User: The target is a glycosyl transferase from Pseudomonadota.

Its sequence: MLSVVIETLNSERALAHTLSALVPAVVEGLLRRVTVIDRGSSDETALVALGAGCSFYAEMDIEAALAEIRTPWVLLLKPGAIPQEGWEEVLRRHMDSDGGTARFSLPEDSGLGTVRKIFGHKATLDAGLLVRLDLLKPLLLDGVAFDLLPQHLRPVRLKHPILPPDED

The starting minibinder: EWEYLKELHKELVEASGTAFEGVKKKAEEYREKLKKEGKSKEQVKKEVKLQLKLFMIALKAGYKDEEEEIVKEYEEYLKLKKELQ

The two are predicted to dock like this:
């Protein structure tokens, strides 16, 4: 059983794309809960989240949000990230084998050659982050920013692709 | 086509109060319909998987700036549905 956590800020369109990608996991019973932690959106992000059936929390209420998660595994996704078709079975197998913290593959992994720019570009939240709740919760309660979690948790890479969010 | 997708999204929400619960309900109903039609386990799996693509498209319907892209996805869905049968 899996829960998804998404941190949002003015993400009404981006969130809808990510939530759409979760439909197969909802239907198959893998996905128990989607929790949105919002940093103070002024657009319709809350309406998108609530209409889909997500739990919606302000950033300052993160302790209450985490307390409602009862699944052993959490998948962190940025709004706008789209795990590619079949992602739910890949994660199910990883969790069933008692795997470690993991992430999806980003598009840049397909190129051989951009060595000159890649220094320091490693695990980012753009690739998603599959992590056990008991590892995630202390970091978030200590105030570790979502974007820094991959550096603390050092995920292994799954071959399965994700489309990362667009950012101007 | 656009009005149909918006109506489908509305139906998903109204059926169960939220889109995710509506999708669960509609997918289960569709699966049972296919079983009653005598479709094989493999065919049911393929058709349900394709139906989920329609629900994913409908979930995104309602965003004003993306009508053209969403309608394109629906047209591709229709091609896949026709090829399945």
């Amino acid at each position: 059983m899996l829960s998804v956590v998404i941190e949002t800020l003015n993400s009404e369109r981006a969130l809808a794309h990510t939530l759409s990608a979760l439909v197969p996991a909802v239907v198959e019973g893998l996905l128990r809960r989607v929790t949105v932690i919002d940093r103070g959106s002024s657009d319709e992000t809350a309406l998108v989240a609530l209409g889909a059936g997500c739990s919606f929390y302000a950033e300052m209420d993160i302790e209450a949000a985490l307390a409602e998660i009862r699944t052993p595994w959490v998948l962190l996704l940025k709004p706008g990230a789209i795990p590619q078709e079949g992602w739910e079975e890949v994660l199910r197998r990883h969790m069933d084998s008692d795997g470690g913290t993991a992430r999806f593959s980003l598009p840049e992994d397909s190129g051989l050659g951009t060595v000159r720019k890649i220094f320091g570009h490693k695990a980012t939240l753009d690739a998603g982050l599959l992590v056990r709740l008991d590892l995630l919760k202390p970091l978030l309660l200590d105030g570790v920013a979502f974007d820094l979690l991959p550096q603390h948790l050092r995920p292994v890479r799954l071959k399965h692709p994700i489309l990362p969010p667009d950012e101007d | 086509e656009w009005e149909y997708l918006k109506e489908l999204h509305k139906e998903l929400v109204e059926a169960s109060g939220t889109a995710f619960e509506g999708v669960k309900k509609k997918a289960e109903e569709y699966r049972e319909k296919l079983k009653k039609e005598g479709k094989s386990k493999e065919q049911v799996k393929k058709e349900v998987k394709l139906q989920l693509k329609l629900f994913m498209i409908a979930l995104k319907a309602g965003y004003k700036d993306e009508e053209e892209e969403i309608v394109k996805e629906y047209e591709e869905y229709l091609k896949l549905k026709k090829e399945l049968q």

Expert: All structures and outcomes here are a model's predictions, with nothing measured in an assay.

User: What does K24A do to the binder?

Expert: Binder Lys24 rests against target Val26. Alanine brings a large predicted loss, and the binder can no longer be placed reliably. Lysine's long aliphatic stem probably covers the valine in a way a methyl cannot.

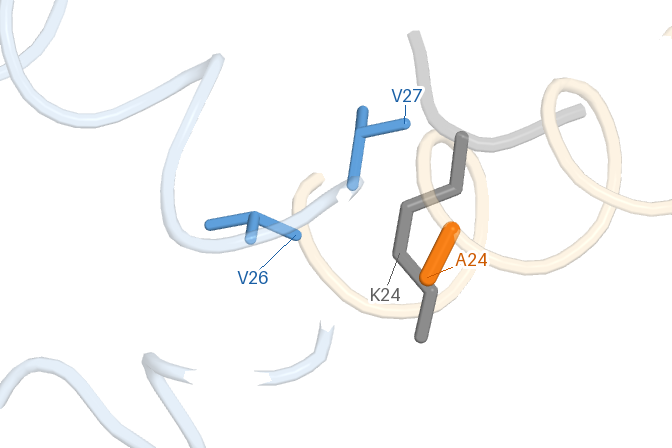
K24A beside target Val26 and Val27, with the old side chain gray, the new one orange and target residues blue. The close-ups each come from a single predicted structure, whose polar contacts are dashed; the text follows the consensus of the predictions, so the two can differ.

User: What about E66A?

Expert: Binder Glu66 forms a salt bridge with target Arg13 and a hydrogen bond with target His17. The variant is superior by the score and becomes the baseline. Alanine keeps no lasting hold on the target, so the contacts do not explain the gain.

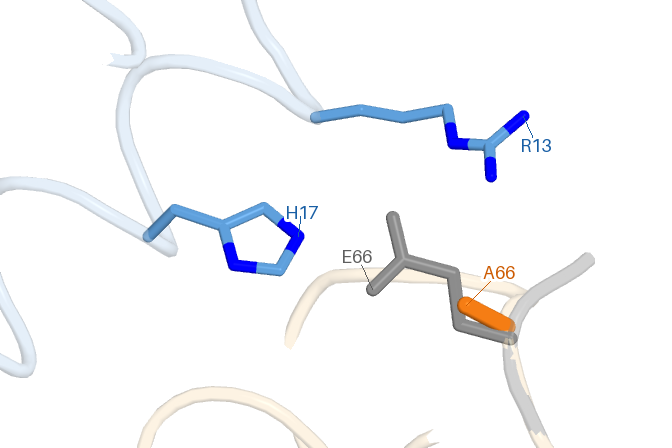
E66A with target Arg13 and His17.

User: And I57E on that baseline?

Expert: Binder Ile57, in helix 3, only grazes target Ser20. The predicted loss is large. Glutamate finds no stable partner on the target; it may cost the binder some of its own hydrophobic packing.

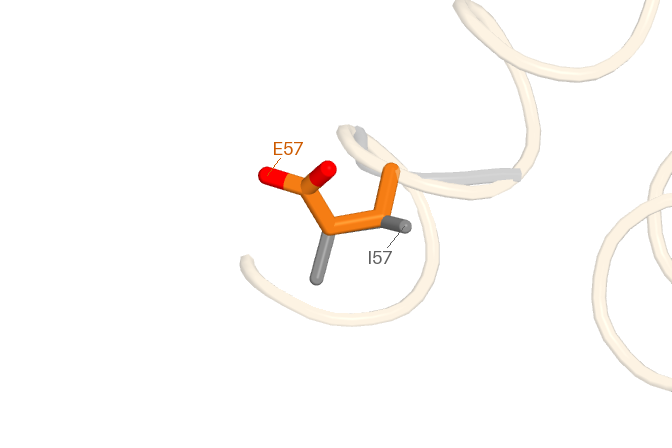
I57E, with no target residue near enough to show.

User: How does L52Y/L59V fare?

Expert: Binder Leu52 lies against target Val23, Pro24 and Val27, and binder Leu59 against target Ser20. The pair is far inferior by the score and yields no dependable pose. Tyrosine may crowd its site or valine fall short, but their effects cannot be separated.

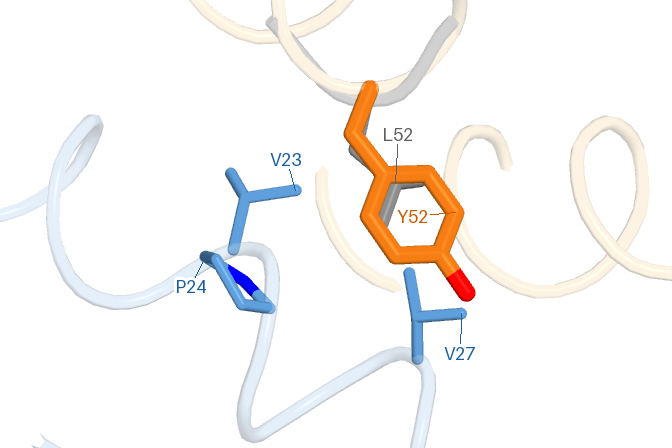
L52Y beside target Val23, Pro24 and Val27.

User: What about L52W alone?

Expert: It replaces the same leucine on target Val23, Pro24 and Val27, at a large predicted loss. The binder shifts, placing tryptophan on target Leu19, Ser20 and Val23. Despite some new packing, binder Lys49 and Lys53 lose their salt bridges to target Glu85, and binder Met56 its backbone hydrogen bond to target Ser20. The ring seems too bulky for the original fit.

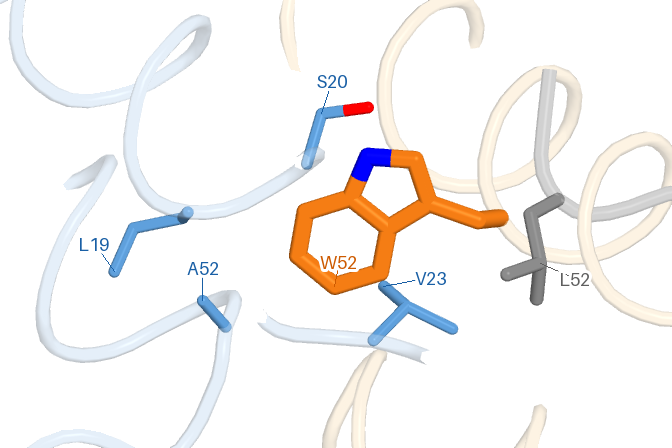
L52W near target Leu19, Ser20, Val23 and Ala52, with the old binder overlaid on the new pose.

User: What happens with T18D?

Expert: Binder Thr18, in a loop, touches target Gly53. This variant is inferior by the score. Aspartate reaches both Ala52 and Gly53 of the target, but neither offers a countercharge, so partly burying it is probably costly.

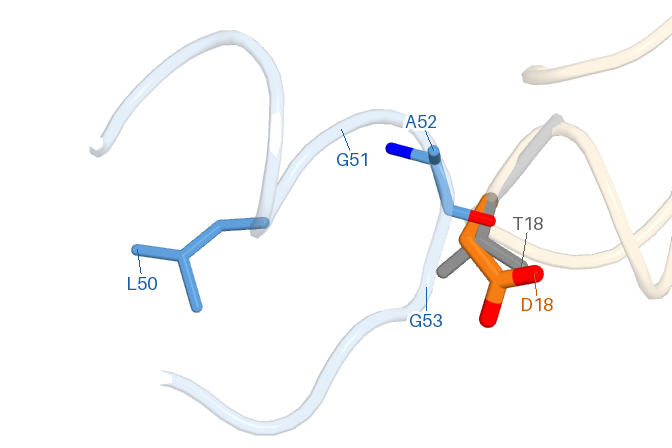
T18D beside target Leu50, Gly51, Ala52 and Gly53.

User: And next door, A19K?

Expert: Binder Ala19 shares a backbone hydrogen bond with target Gly51. A large predicted loss follows, with the binder's placement uncertain. Backbones this close may leave little room for lysine.

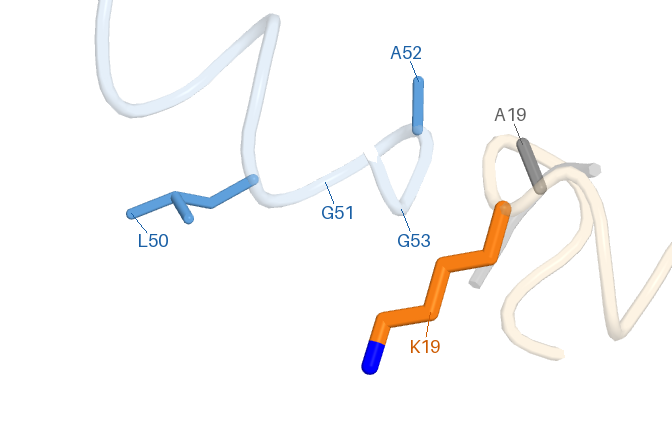
A19K with the target stretch from Leu50 to Gly53.

User: How does A19S compare with the baseline?

Expert: Replacing that alanine opposite target Gly51 with serine is also far inferior by the score. The backbone bond survives, and binder Thr18 adds a contact with target Ala52, so the contacts give no clear cause. Perhaps this spot tolerates polar side chains poorly.

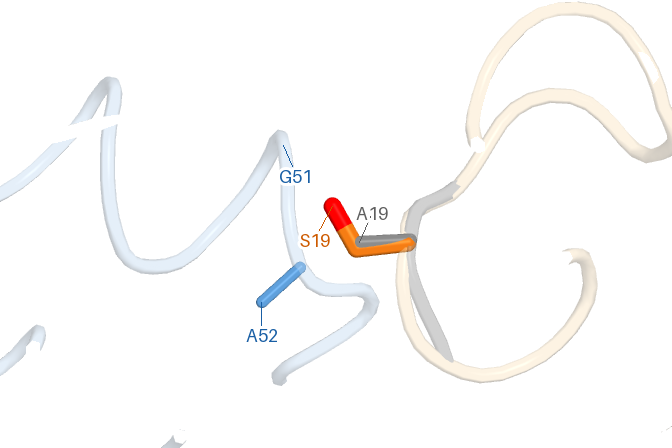
A19S with target Gly51 and Ala52.

User: What does K24H do?

Expert: It swaps out the lysine covering target Val26. The result is a large predicted loss, without a trustworthy pose. Taken with K24A, this suggests a need for lysine's reach, flexibility or charge.

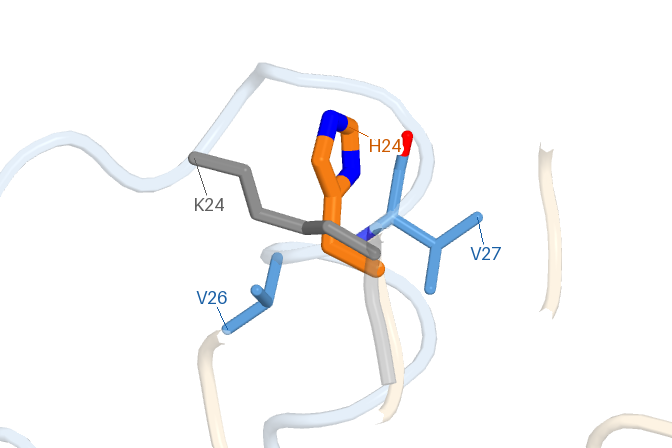
K24H overlaid on the earlier pose, beside target Val26 and Val27.

User: What about M56L/L59M?

Expert: Binder Met56 nestles among target Ser20, Val23 and Pro24, its backbone bonding to the serine, which binder Leu59 also touches. The variant is far inferior by the score, and its docking is unresolved. Branched leucine may fit poorly where flexible methionine lies, though either mutation could be responsible.

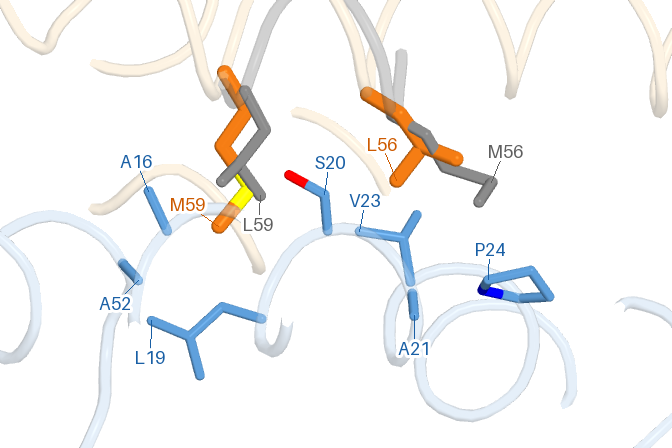
M56L/L59M with target residues including Ser20, Val23 and Pro24.

User: And L52F/A66L?

Expert: Binder Leu52 meets target Val23, Pro24 and Val27, while binder Ala66 has no regular partner. Together the mutations give a large predicted loss. Phenylalanine trades target Val23 for Glu28, and the new leucine reaches target Arg13 and His17. Binder Arg31 gains a salt bridge to target Glu28, but binder Lys49 loses its bridge to target Glu85. Aromatic crowding at position 52 is again plausible, though not isolated here.

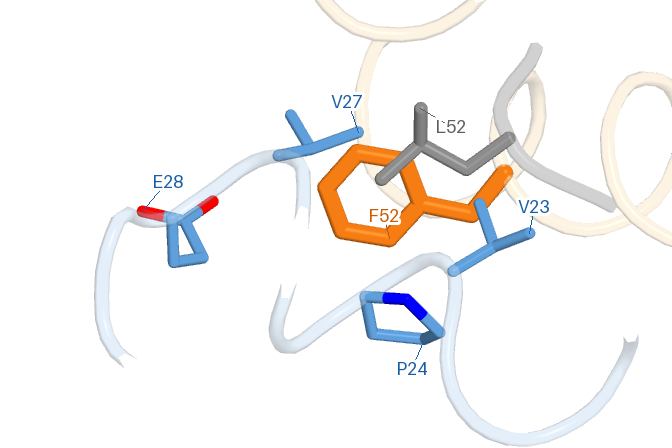
L52F with target Val23, Pro24, Val27 and Glu28.

User: How does R31D/L59I turn out?

Expert: Binder Arg31 brushes target Val27, and binder Leu59 sits on target Ser20. By the score, this pair is far inferior. Aspartate makes no sustained contact, and isoleucine only skims target Ser20 and Val23. Looser packing or the charge reversal could each contribute.

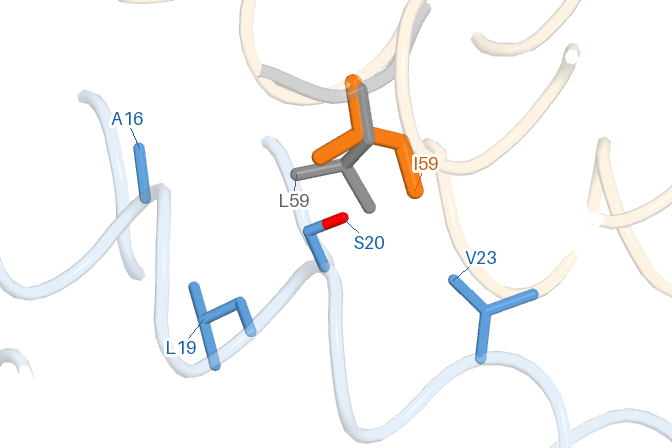
L59I near target Ala16, Leu19, Ser20 and Val23.

User: What about K64L?

Expert: Binder Lys64 touches and hydrogen-bonds to target His17, with its positive charge close to target Arg13. The mutation gives a predicted gain and joins E66A in the baseline. Leucine settles against target Arg13, Ala16 and His17. Relief of repulsion and added nonpolar packing probably outweigh the lost hydrogen bond.

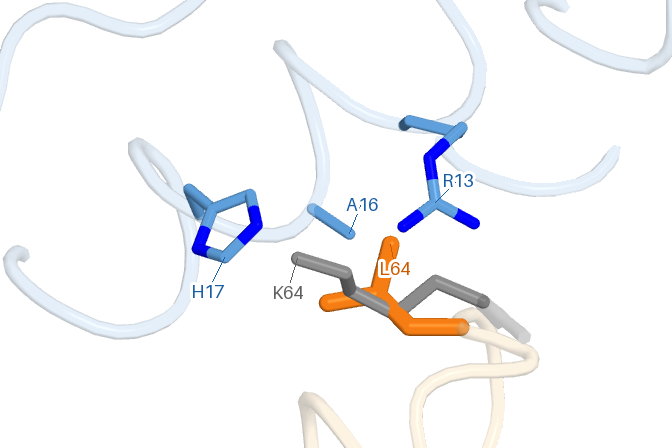
K64L with target Arg13, Ala16 and His17.

User: What does K60H change?

Expert: Binder Lys60 leans on target Ser20. Histidine is far inferior by the score. It hydrogen-bonds to that serine, while the backbone of binder Met56 stops doing so. The new bond may displace a more useful one.

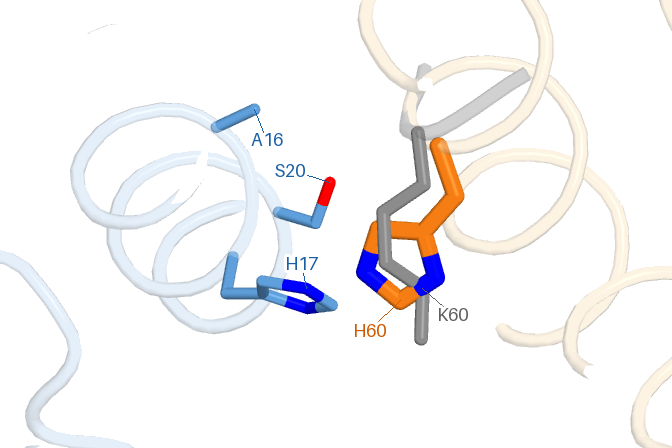
K60H beside target Ala16, His17 and Ser20.

User: And E69R?

Expert: Binder Glu69, in helix 4, has no persistent target contact. The variant is about level by the score, so the baseline keeps glutamate. Arginine hydrogen-bonds to target His17, binder Ile70 also touches that histidine, and binder Glu67 pairs with target Arg13. These additions may merely repay the cost of shedding water and fixing side chains in place.

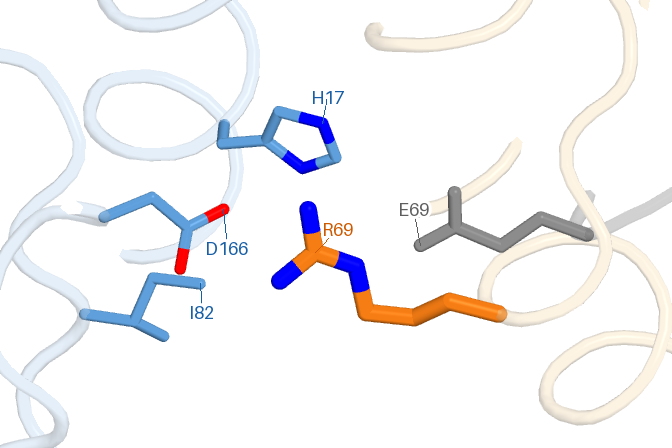
E69R with target His17, Ile82 and Asp166.

User: How about L52I/A66E?

Expert: In this baseline, binder Leu52 contacts target Pro24 and Val27, and binder Ala66 just brushes target Arg13. The pair brings a predicted gain and is carried forward. Isoleucine keeps both contacts, and binder Val23 now meets the target's own Val23. Restored Glu66 regains its salt bridge to target Arg13 and hydrogen bond to target His17. Glutamate may suit the loop better with Leu64 nearby, or isoleucine may supply the gain; no variant separates the two.

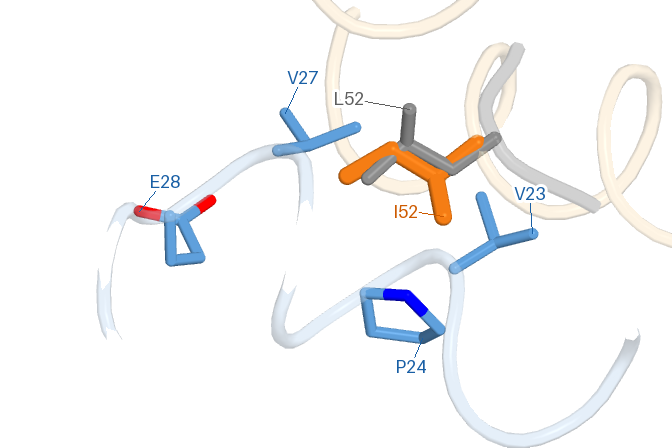
L52I beside target Val23, Pro24, Val27 and Glu28.

User: Which design is best overall?

Expert: That baseline, which is far superior to the start by the score. With position 66 back to glutamate, its net mutations are L52I/K64L.

Its sequence: EWEYLKELHKELVEASGTAFEGVKKKAEEYREKLKKEGKSKEQVKKEVKLQIKLFMIALKAGYLDEEEEIVKEYEEYLKLKKELQ

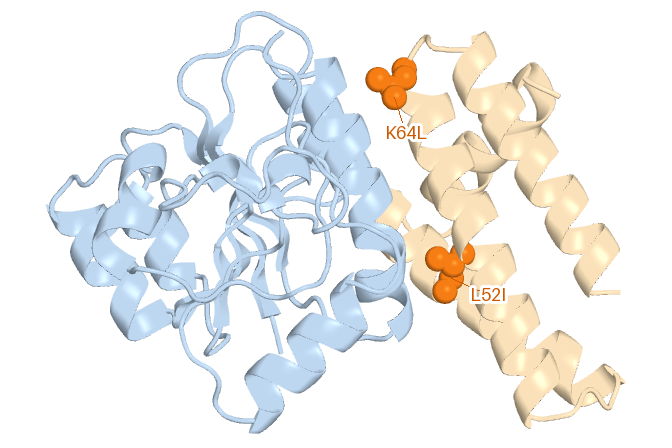
The final complex, target pale blue and binder pale orange, with the L52I and K64L side chains as orange spheres.

User: What does this target want from a binder?

Expert: The predictions favor close nonpolar packing flanked by complementary charges. In binder helix 2, Ala19 and Phe20 make backbone hydrogen bonds to target Gly51 and Ala52, with the phenyl ring against target Leu19, Val26 and Val34. Position 19 does best as small alanine, and position 24 as long lysine over target Val26.

In helix 3, they favor isoleucine or leucine at 52 against target Pro24 and Val27, with binder Met56, Leu59 and Lys60 around target Ser20 and binder Ile57 left hydrophobic. Binder Tyr63 lies on target Val48 and bonds to the backbone of target Gly51 and Ala52. On one flank, binder Lys49 and Lys53 pair with target Glu85. On the other, target Arg13 and His17 are best met by nonpolar Leu64; binder Glu66 fits alongside it, though its own benefit is uncertain.

The predictions argue against aromatic bulk at binder position 52, acids at 18 or 57, larger polar residues at 19, histidine at 24 or 60, and a positive charge at 64. Extra contacts alone do not ensure a predicted gain, especially when they displace existing bonds to target Ser20 or Glu85.